The target is 3-hydroxybutyryl-CoA dehydrogenase from Gammaproteobacteria, in a sequence that may cover only part of the enzyme. Its binding site combines a largely hydrophobic helical face with neighboring strands and loops near both ends of the chain. The binder is a nanobody, numbered sequentially rather than by an antibody scheme. All structures and outcomes here are computed, and none is measured.

Target sequence: MAESNAAIQSAAIIGAGTMGRGIAYLFAQKGIRTVLYNRNGNTLNQAREYIAQDLNKKVEQGKIALQDKGAVLANLMFTSVFEAIADSELVIETIAEQEQTKLEVLAAIAAVVKPEHADRHQYLLTVA

Starting nanobody: QVQLQESGGGLVQAGGSLRLSCAASGTDFEILVMGWYRQAPGKEREFVAAITSDGNTDYADSVKGRFTISRDNAKNTVYLQMNSLKPEDTAVYYCAVIVLPRGTRPLDLYWGQGTQVTVSS

Predicted starting complex, target first:
């Protein structure tokens, strides 16, 4: 069914591996406020450095201005606090594949997101 | 508005191949993420594969090495090449896209209507 839940102005990405950080970076470049969540803080630091390095390369190449780098980074929140996803309108999960883990993650998302977002396709499950 | 047209499903013998297509059409938009999901009767919808606009791909463990996702940006089309098909791959396959309509910041999420894949033993 090709039906839209328009006005998704904020997103949360659960999992900061290659796919998750890539999606978060892509969204931030398009001006979407994006929370990148990961339990492991080292993985978050690696994602932050990867994004910063790629932005620096683009500034060096003249593809974006220095102020554009700042704007992209301002769209990103790197966090290990799961409750930070509470205000996000779209939640993309990139770490869970097993059925039991999926149910645990869905329940945790439901516990923290706002009720008005819970039944408007607020999440899309992916596996990384 | 974006419309999705899925195609390529059908009946195939185990060990065979199918190629699914999902073409996105509509007024000005940029596709950021495209993916495939599947749902077998009595089961929850599960992730199969995804590709981002800059070419990053990911796959469910159950299909790695057998399925390949690709996209043609000029045609706004995503493909799923499914090789070495097994009866366990039988499901309705759904295309999903996350788009950014030109001139706006809100993202839109669209789902296709699904295409049946049946793998006989």
């Amino acid at each position: 069914m090709a039906e839209s839940n328009a006005a998704i102005q904020s997103a949360a990405i659960i999992g900061a591996g290659t796919m998750g950080r890539g999606i978060a970076y892509l969204f931030a470049q398009k001006g979407i406020r994006t929370v990148l969540y990961n339990r492991n803080g080292n993985t978050l630091n690696q994602a932050r450095e990867y994004i910063a390095q790629d932005l620096n390369k683009k500034v060096e190449q003249g593809k974006i201005a220095l102020q554009d780098k700042g704007a992209v980074l301002a769209n990103l929140m790197f966090t290990s606090v799961f409750e930070a996803i509470a205000d996000s309108e779209l939640v993309i999960e990139t770490i869970a594949e097993q059925e039991q883990t999926k149910l645990e993650v869905l329940a945790a998302i439901a516990a923290v997101v706002k009720p008005e977002h819970a039944d408007r396709h607020q999440y899309l499950l992916t596996v990384a | 508005q974006v419309q999705l047209q899925e195609s390529g499903g059908g009946l195939v013998q185990a060990g065979g191949s199918l190629r699914l297509s999902c073409a996105a059409s509509g007024t000005d938009f940029e596709i950021l993420v495209m993916g495939w999901y599947r749902q077998a009767p009595g089961k929850e919808r599960e992730f199969v594969a995804a590709i981002t606009s800059d070419g990053n791909t990911d796959y469910a463990d159950s299909v790695k090495g057998r399925f390949t996702i690709s996209r043609d940006n000029a045609k706004n089309t995503v493909y799923l090449q499914m090789n070495s098909l097994k009866p366990e791959d039988t499901a309705v396959y759904y295309c999903a896209v996350i788009v950014l309509p030109r001139g706006t910041r809100p993202l839109d999420l669209y789902w296709g209507q699904g295409t049946q894949v049946t793998v006989s033993s």

At the outset, binder E30 in CDR1 forms a salt bridge with target K30, and binder L32, I98 and L107 gather around target F27. CDR2 lies against target M19, while framework residues Y37 and F47 cover target L125 to V127. Each mutant is made from the running best and compared with it.

## Mutant 1: L100F/D108E

The CDR3 pair L100F/D108E is computed to be favorable. Binder F100 rests against target K30 as the leucine did, and E108 grazes target I8 where the aspartate grazed A7 and I8. Elsewhere, binder T52 gains target L26 and binder D58 loses target A128. An aromatic ring may cover the lysine's hydrocarbon stem better, but neither mutation is tested alone. Both are carried forward.

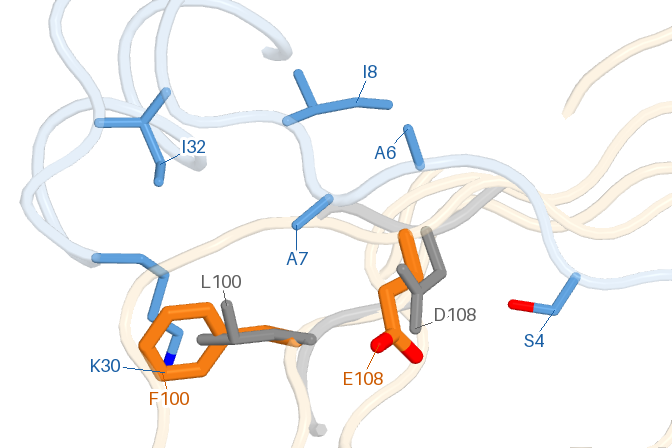
L100F and D108E near target A7, I8 and K30, with old side chains in gray, new ones in orange and target residues in blue. Here and below, any dashes link polar atoms that lie close in one sampled model; the text goes by what most predictions agree on, which may be fewer bonds.

## Mutant 2: P106R

With P106R in CDR3, predicted binding is stronger. The proline lies against target A7 and Q9, whereas the arginine keeps only A7, and a backbone hydrogen bond between binder L109 and target N5 disappears. These losses do not explain the gain, although removing the proline ring may let the loop settle differently. R106 joins the running best.

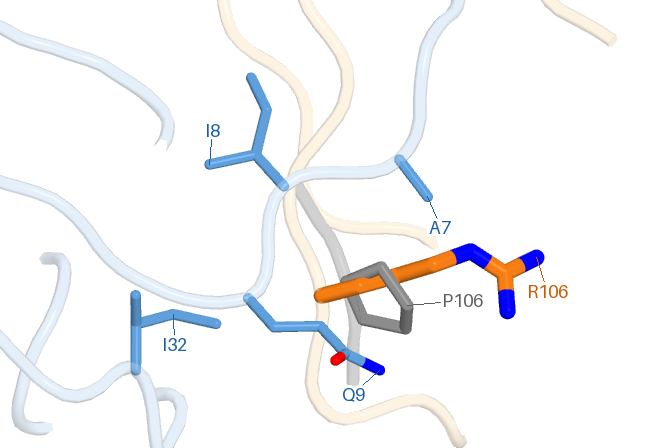
P106R beside target A7, I8 and Q9.

## Mutant 3: L107I

L107I scores level with the running best. Either side chain at this CDR3 position nestles against target I8, F27 and I32, and the backbone hydrogen bond to I8 persists. This hydrophobic patch appears to accept both branching patterns. The leucine stays.

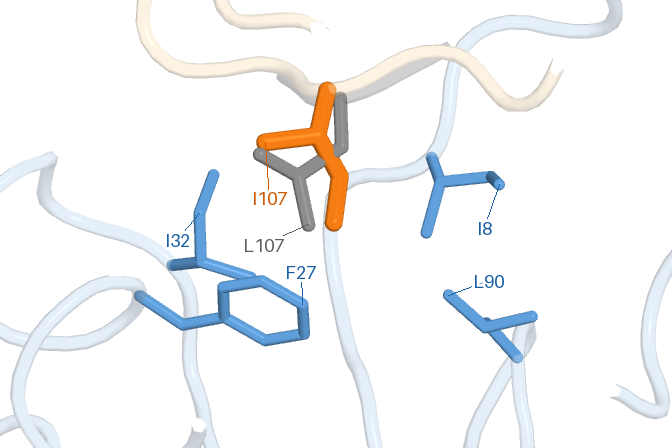
L107I among target I8, F27, I32 and L90.

## Mutant 4: E30P/R105L

E30P/R105L scores far below the running best. In CDR1, proline gives up the salt bridge and hardly reaches target K30. In CDR3, leucine loses the arginine's hydrogen bond to the backbone of target G31 and only brushes I32. Neither nonpolar replacement can sustain the original interaction, and either loss could account for the drop. The pair is discarded.

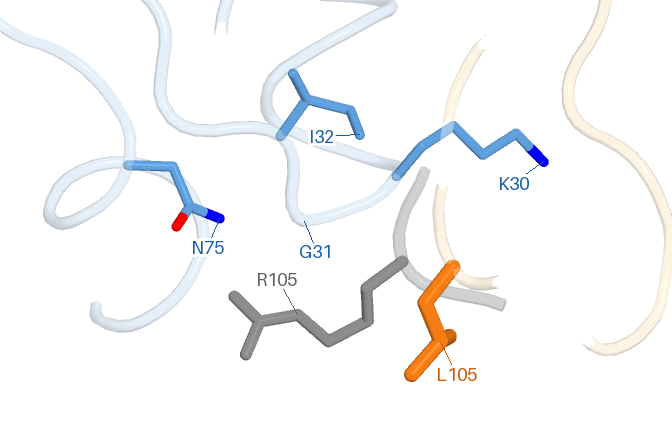
R105L near target K30, G31 and I32.

## Mutant 5: E30M/L109Y

For E30M/L109Y, predicted binding is much weaker. The mutant cannot be placed reliably on the target, so its contacts are unknown. Beforehand, binder E30 pairs with target K30, and L109 in CDR3 touches target Q122. Methionine cannot form a salt bridge, which again points to the charge at position 30, though the bulkier tyrosine may also contribute. Neither mutation is kept.

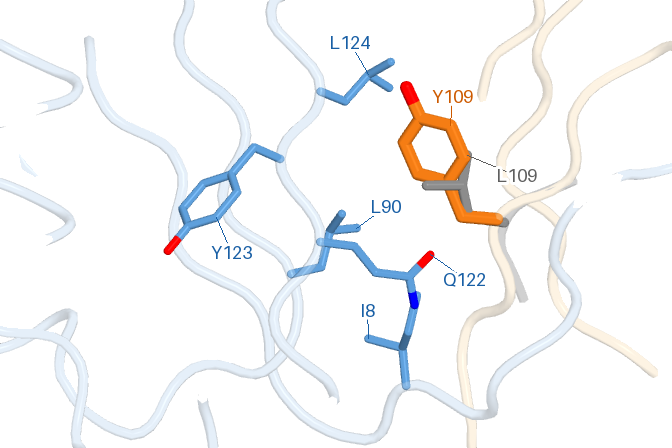
L109Y, overlaid on the earlier design's pose, near target Q122, Y123 and L124.

## Mutant 6: S53L/L109Y

S53L/L109Y is computed to be unfavorable. In CDR2, leucine packs against target L26, which the serine scarcely reaches. Binder Y109 contacts target N5 and I8 instead of the leucine's partner, Q122. The tyrosine may fit poorly, since both mutants containing it fall behind, but it is never tested alone. The running best is unchanged.

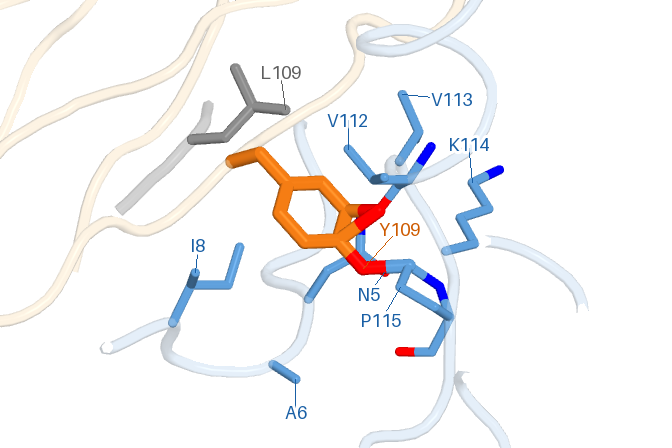
L109Y near target N5, A6 and I8.

## Mutant 7: T57I/D58N

The CDR2 pair T57I/D58N scores above the running best. Binder T57 has no lasting contact, and isoleucine only skims target M19. Binder D58 lies against target V127, whereas asparagine packs on M19 and hydrogen bonds to the V127 backbone. A neutral amide can donate a hydrogen bond and is easier to bury than a carboxylate. That makes N58 a plausible source of the gain, though its effect is not isolated. Both mutations are carried forward.

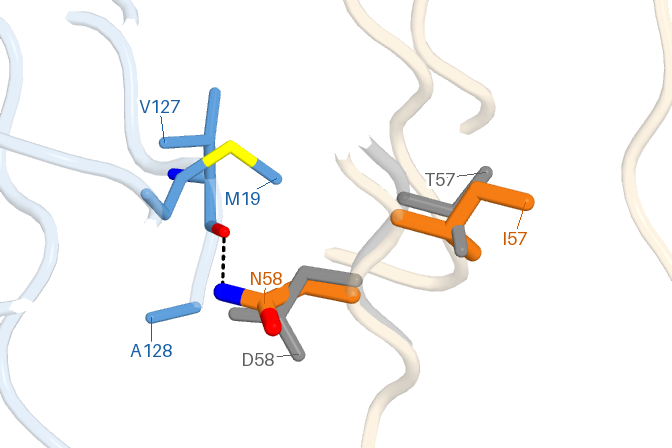
T57I and D58N beside target M19, V127 and A128.

## Mutant 8: L107N

L107N weakens predicted binding. The CDR3 backbone still hydrogen bonds to target I8, but the side chain loses its packing on I8 and F27 and keeps only I32. Since isoleucine is tolerated here, the likely requirement is a hydrophobic side chain that fills the patch, which a polar amide cannot supply. L107 is retained.

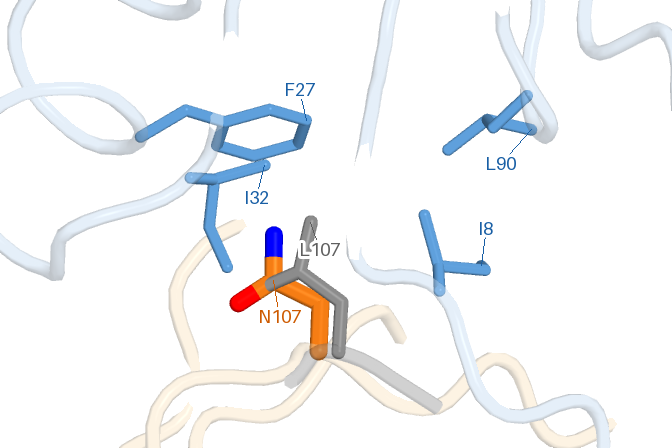
L107N among target I8, F27, I32 and L90.

## Mutant 9: A50I/R106K

A50I/R106K is computed to be roughly neutral. In CDR2, I50 keeps the alanine's contact with target V127 and adds M19, while K106 in CDR3 adds target Q9 to A7. However, binder V33 loses target I23 and binder T52 loses target M19. The larger residue at position 50 may simply take over packing from its neighbors. Neither mutation is adopted.

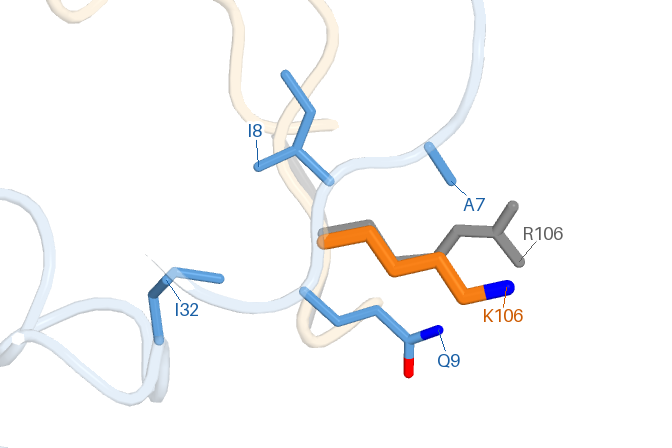
R106K beside target A7, I8 and Q9.

## Mutant 10: L32P

Predicted binding is essentially unchanged by L32P in CDR1. The leucine touches target F27 and K30, and the proline keeps only F27, which binder F100 now also reaches. The smaller nonpolar residue seems sufficient, perhaps because the phenylalanine compensates. The running best keeps L32.

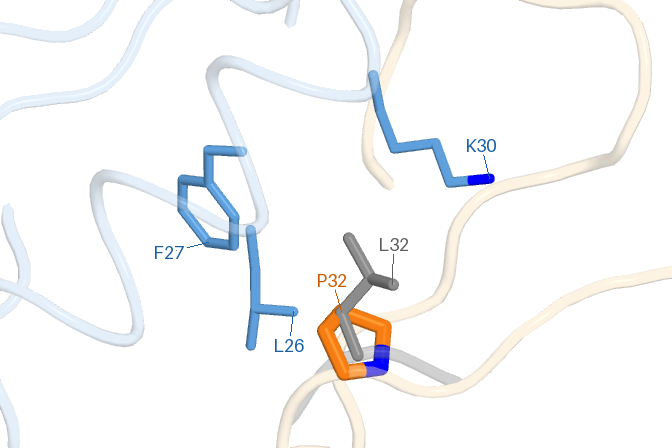
L32P against target L26, F27 and K30.

## Mutant 11: D54W/I98Q

D54W/I98Q is computed to be strongly unfavorable. In CDR2, tryptophan spreads across target M19, G22, I23 and L26, where aspartate touches only L26. In CDR3, glutamine trades the isoleucine's packing on target F27 and L125 for contact with L124 and hydrogen bonds to the backbone of Y123 and L125.

The pose also shifts. Binder L32 moves from target F27 and K30 to L26, binder V33 moves from target I23 to L125, and binder N56 gains a hydrogen bond to target T18. The new contacts apparently fail to offset the lost packing around F27, though either mutation could drive the shift. Both are dropped.

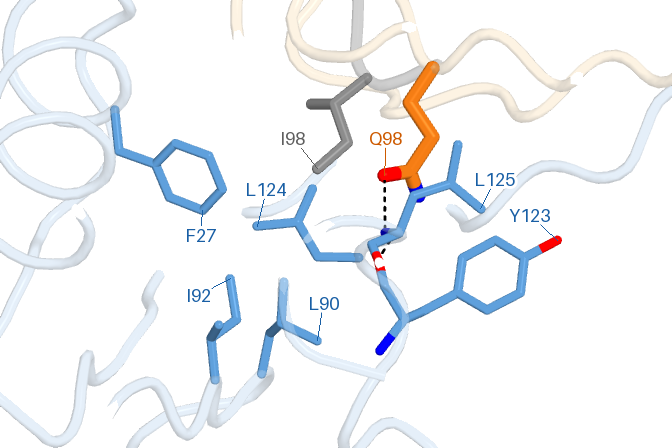
I98Q near target F27, Y123, L124 and L125.

## Mutant 12: T52E/I98F

Predicted binding is far weaker with T52E/I98F, and no dependable pose emerges. In the running best, T52 in CDR2 sits against target M19 and I23, and I98 in CDR3 against target F27 and L125. Glutamate would bring a charge onto a nonpolar surface, and phenylalanine might crowd its neighbors, but neither explanation can be checked. The pair is not kept.

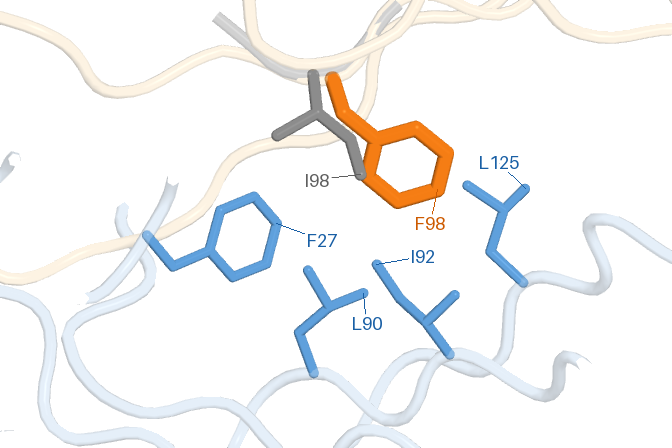
I98F, overlaid on the earlier design's pose, near target F27, L90, I92 and L125.

## Mutant 13: A50K/F100L

A50K/F100L scores well below the running best, a large drop. Binder K50 touches target M19 and V127, and L100 still meets target K30. Binder R105 gains contact with target G31, but binder V33 loses target I23, and binder T52 loses both M19 and I23. Isoleucine reaches the same partners from position 50 in mutant 9 without a net penalty, so burying a charge is a plausible cost. The return to L100 may add to it. Neither mutation is retained.

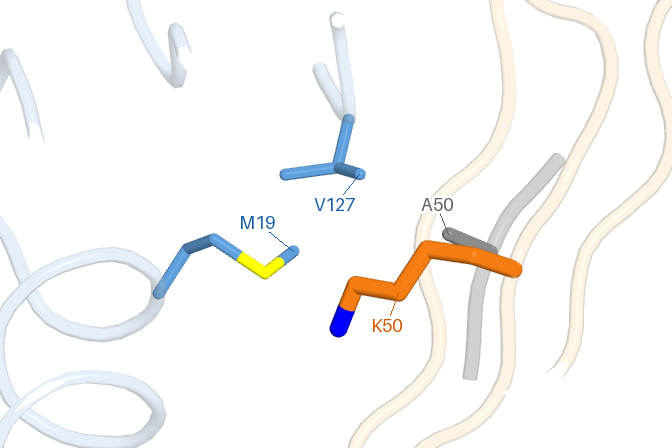
A50K beside target M19 and V127.

## Mutant 14: N58E/F100L

The combination N58E/F100L gives weaker predicted binding. Binder E58 keeps contact with target M19 but loses the hydrogen bond to the V127 backbone, while L100 stays against target K30. Binder A50 also loses target V127, and binder T52 loses target I23. The result fits a preference for a neutral amide at position 58, for an aromatic ring at 100, or for both. N58 and F100 remain.

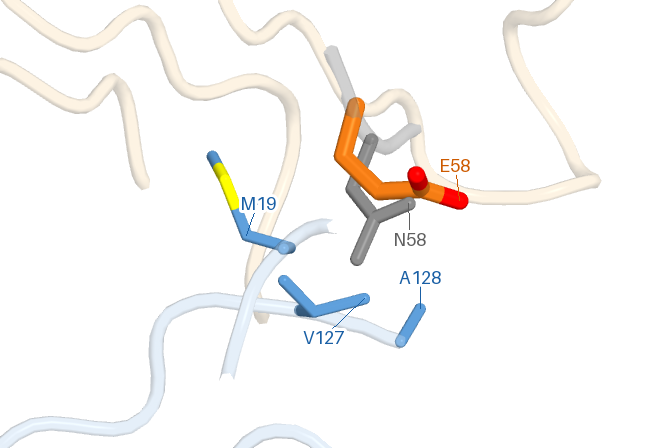
N58E beside target M19, V127 and A128.

## Mutant 15: E108T

E108T scores about the same as the running best. At this CDR3 position, glutamate just brushes target A6, and threonine makes similarly faint contact with S4, N5 and A7. The side chain appears peripheral, with little need for its charge. E108 stays.

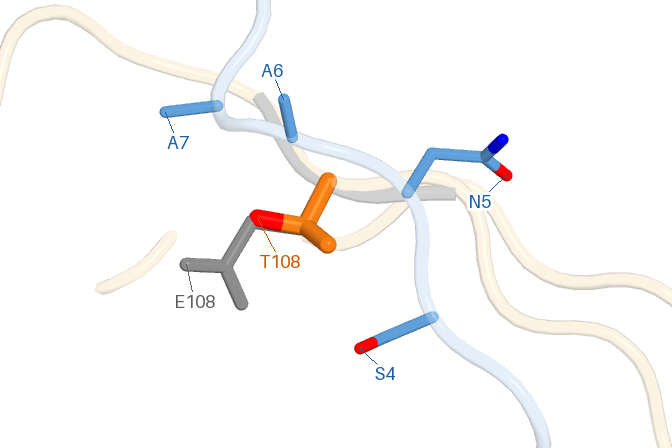
E108T near target S4, N5, A6 and A7.

## Mutant 16: N56Q

N56Q in CDR2 leaves predicted binding much as it was. Both amides rest against target M19, so the extra methylene seems to matter little. Elsewhere, the hydrogen bond from binder R105 to the backbone of target G31 reappears, with no net benefit. The mutation is not adopted.

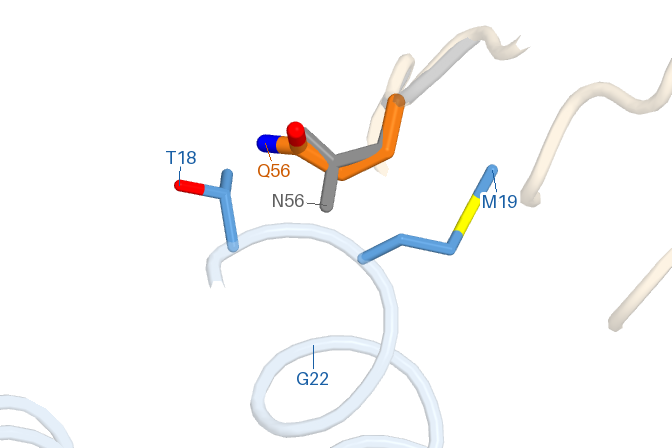
N56Q near target T18, M19 and G22.

## Final design

The best design overall is mutant 7, which carries T57I/D58N/L100F/P106R/D108E relative to the start. It scores far above the starting nanobody, and its interface is predicted with confidence.

Final nanobody: QVQLQESGGGLVQAGGSLRLSCAASGTDFEILVMGWYRQAPGKEREFVAAITSDGNINYADSVKGRFTISRDNAKNTVYLQMNSLKPEDTAVYYCAVIVFPRGTRRLELYWGQGTQVTVSS

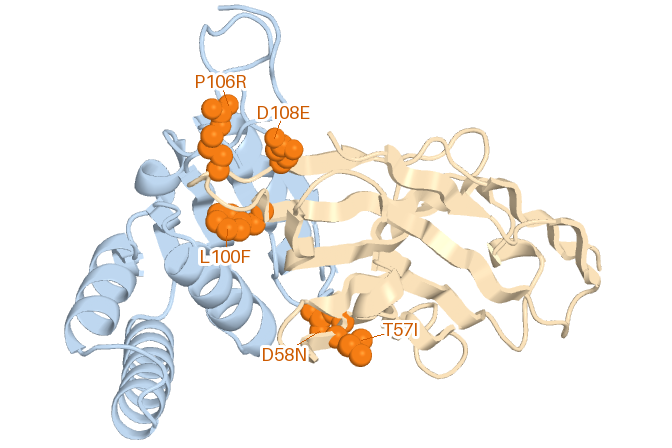
The final complex, with the target in pale blue, the binder in pale orange and side chains that differ from the start as orange spheres.

## What the target wants from a binder

The predictions favor hydrophobic coverage around target F27. The clearest evidence is at binder position 107, where leucine or isoleucine packs against target I8, F27 and I32, and a backbone hydrogen bond does not make up for a polar side chain. Binder I98 bridges target F27 and L125 and is best left aliphatic, although its replacements are tested only in pairs. Framework residues Y37, F47 and W111 cover the target's C-terminal stretch but are never varied.

At target K30, the predictions favor an acidic partner at binder position 30, with F100 alongside. Around target M19, I23 and V127, they favor uncharged residues: alanine or isoleucine at binder position 50, threonine at 52, and asparagine at 58, where it can bond to the target backbone. These preferences also rest on paired mutations. Arginine is preferred to proline at binder position 106 for reasons the contacts leave open, while positions 32, 56 and 108 tolerate the substitutions tried.

The changes to avoid, by these predictions, are loss of the salt bridge to target K30, added charge against target M19 and V127, and polar side chains beside target F27. Bulky additions at binder positions 53, 54, 98 and 109 also call for caution, since they appear only in mutants with weaker predicted binding, even where they add contacts.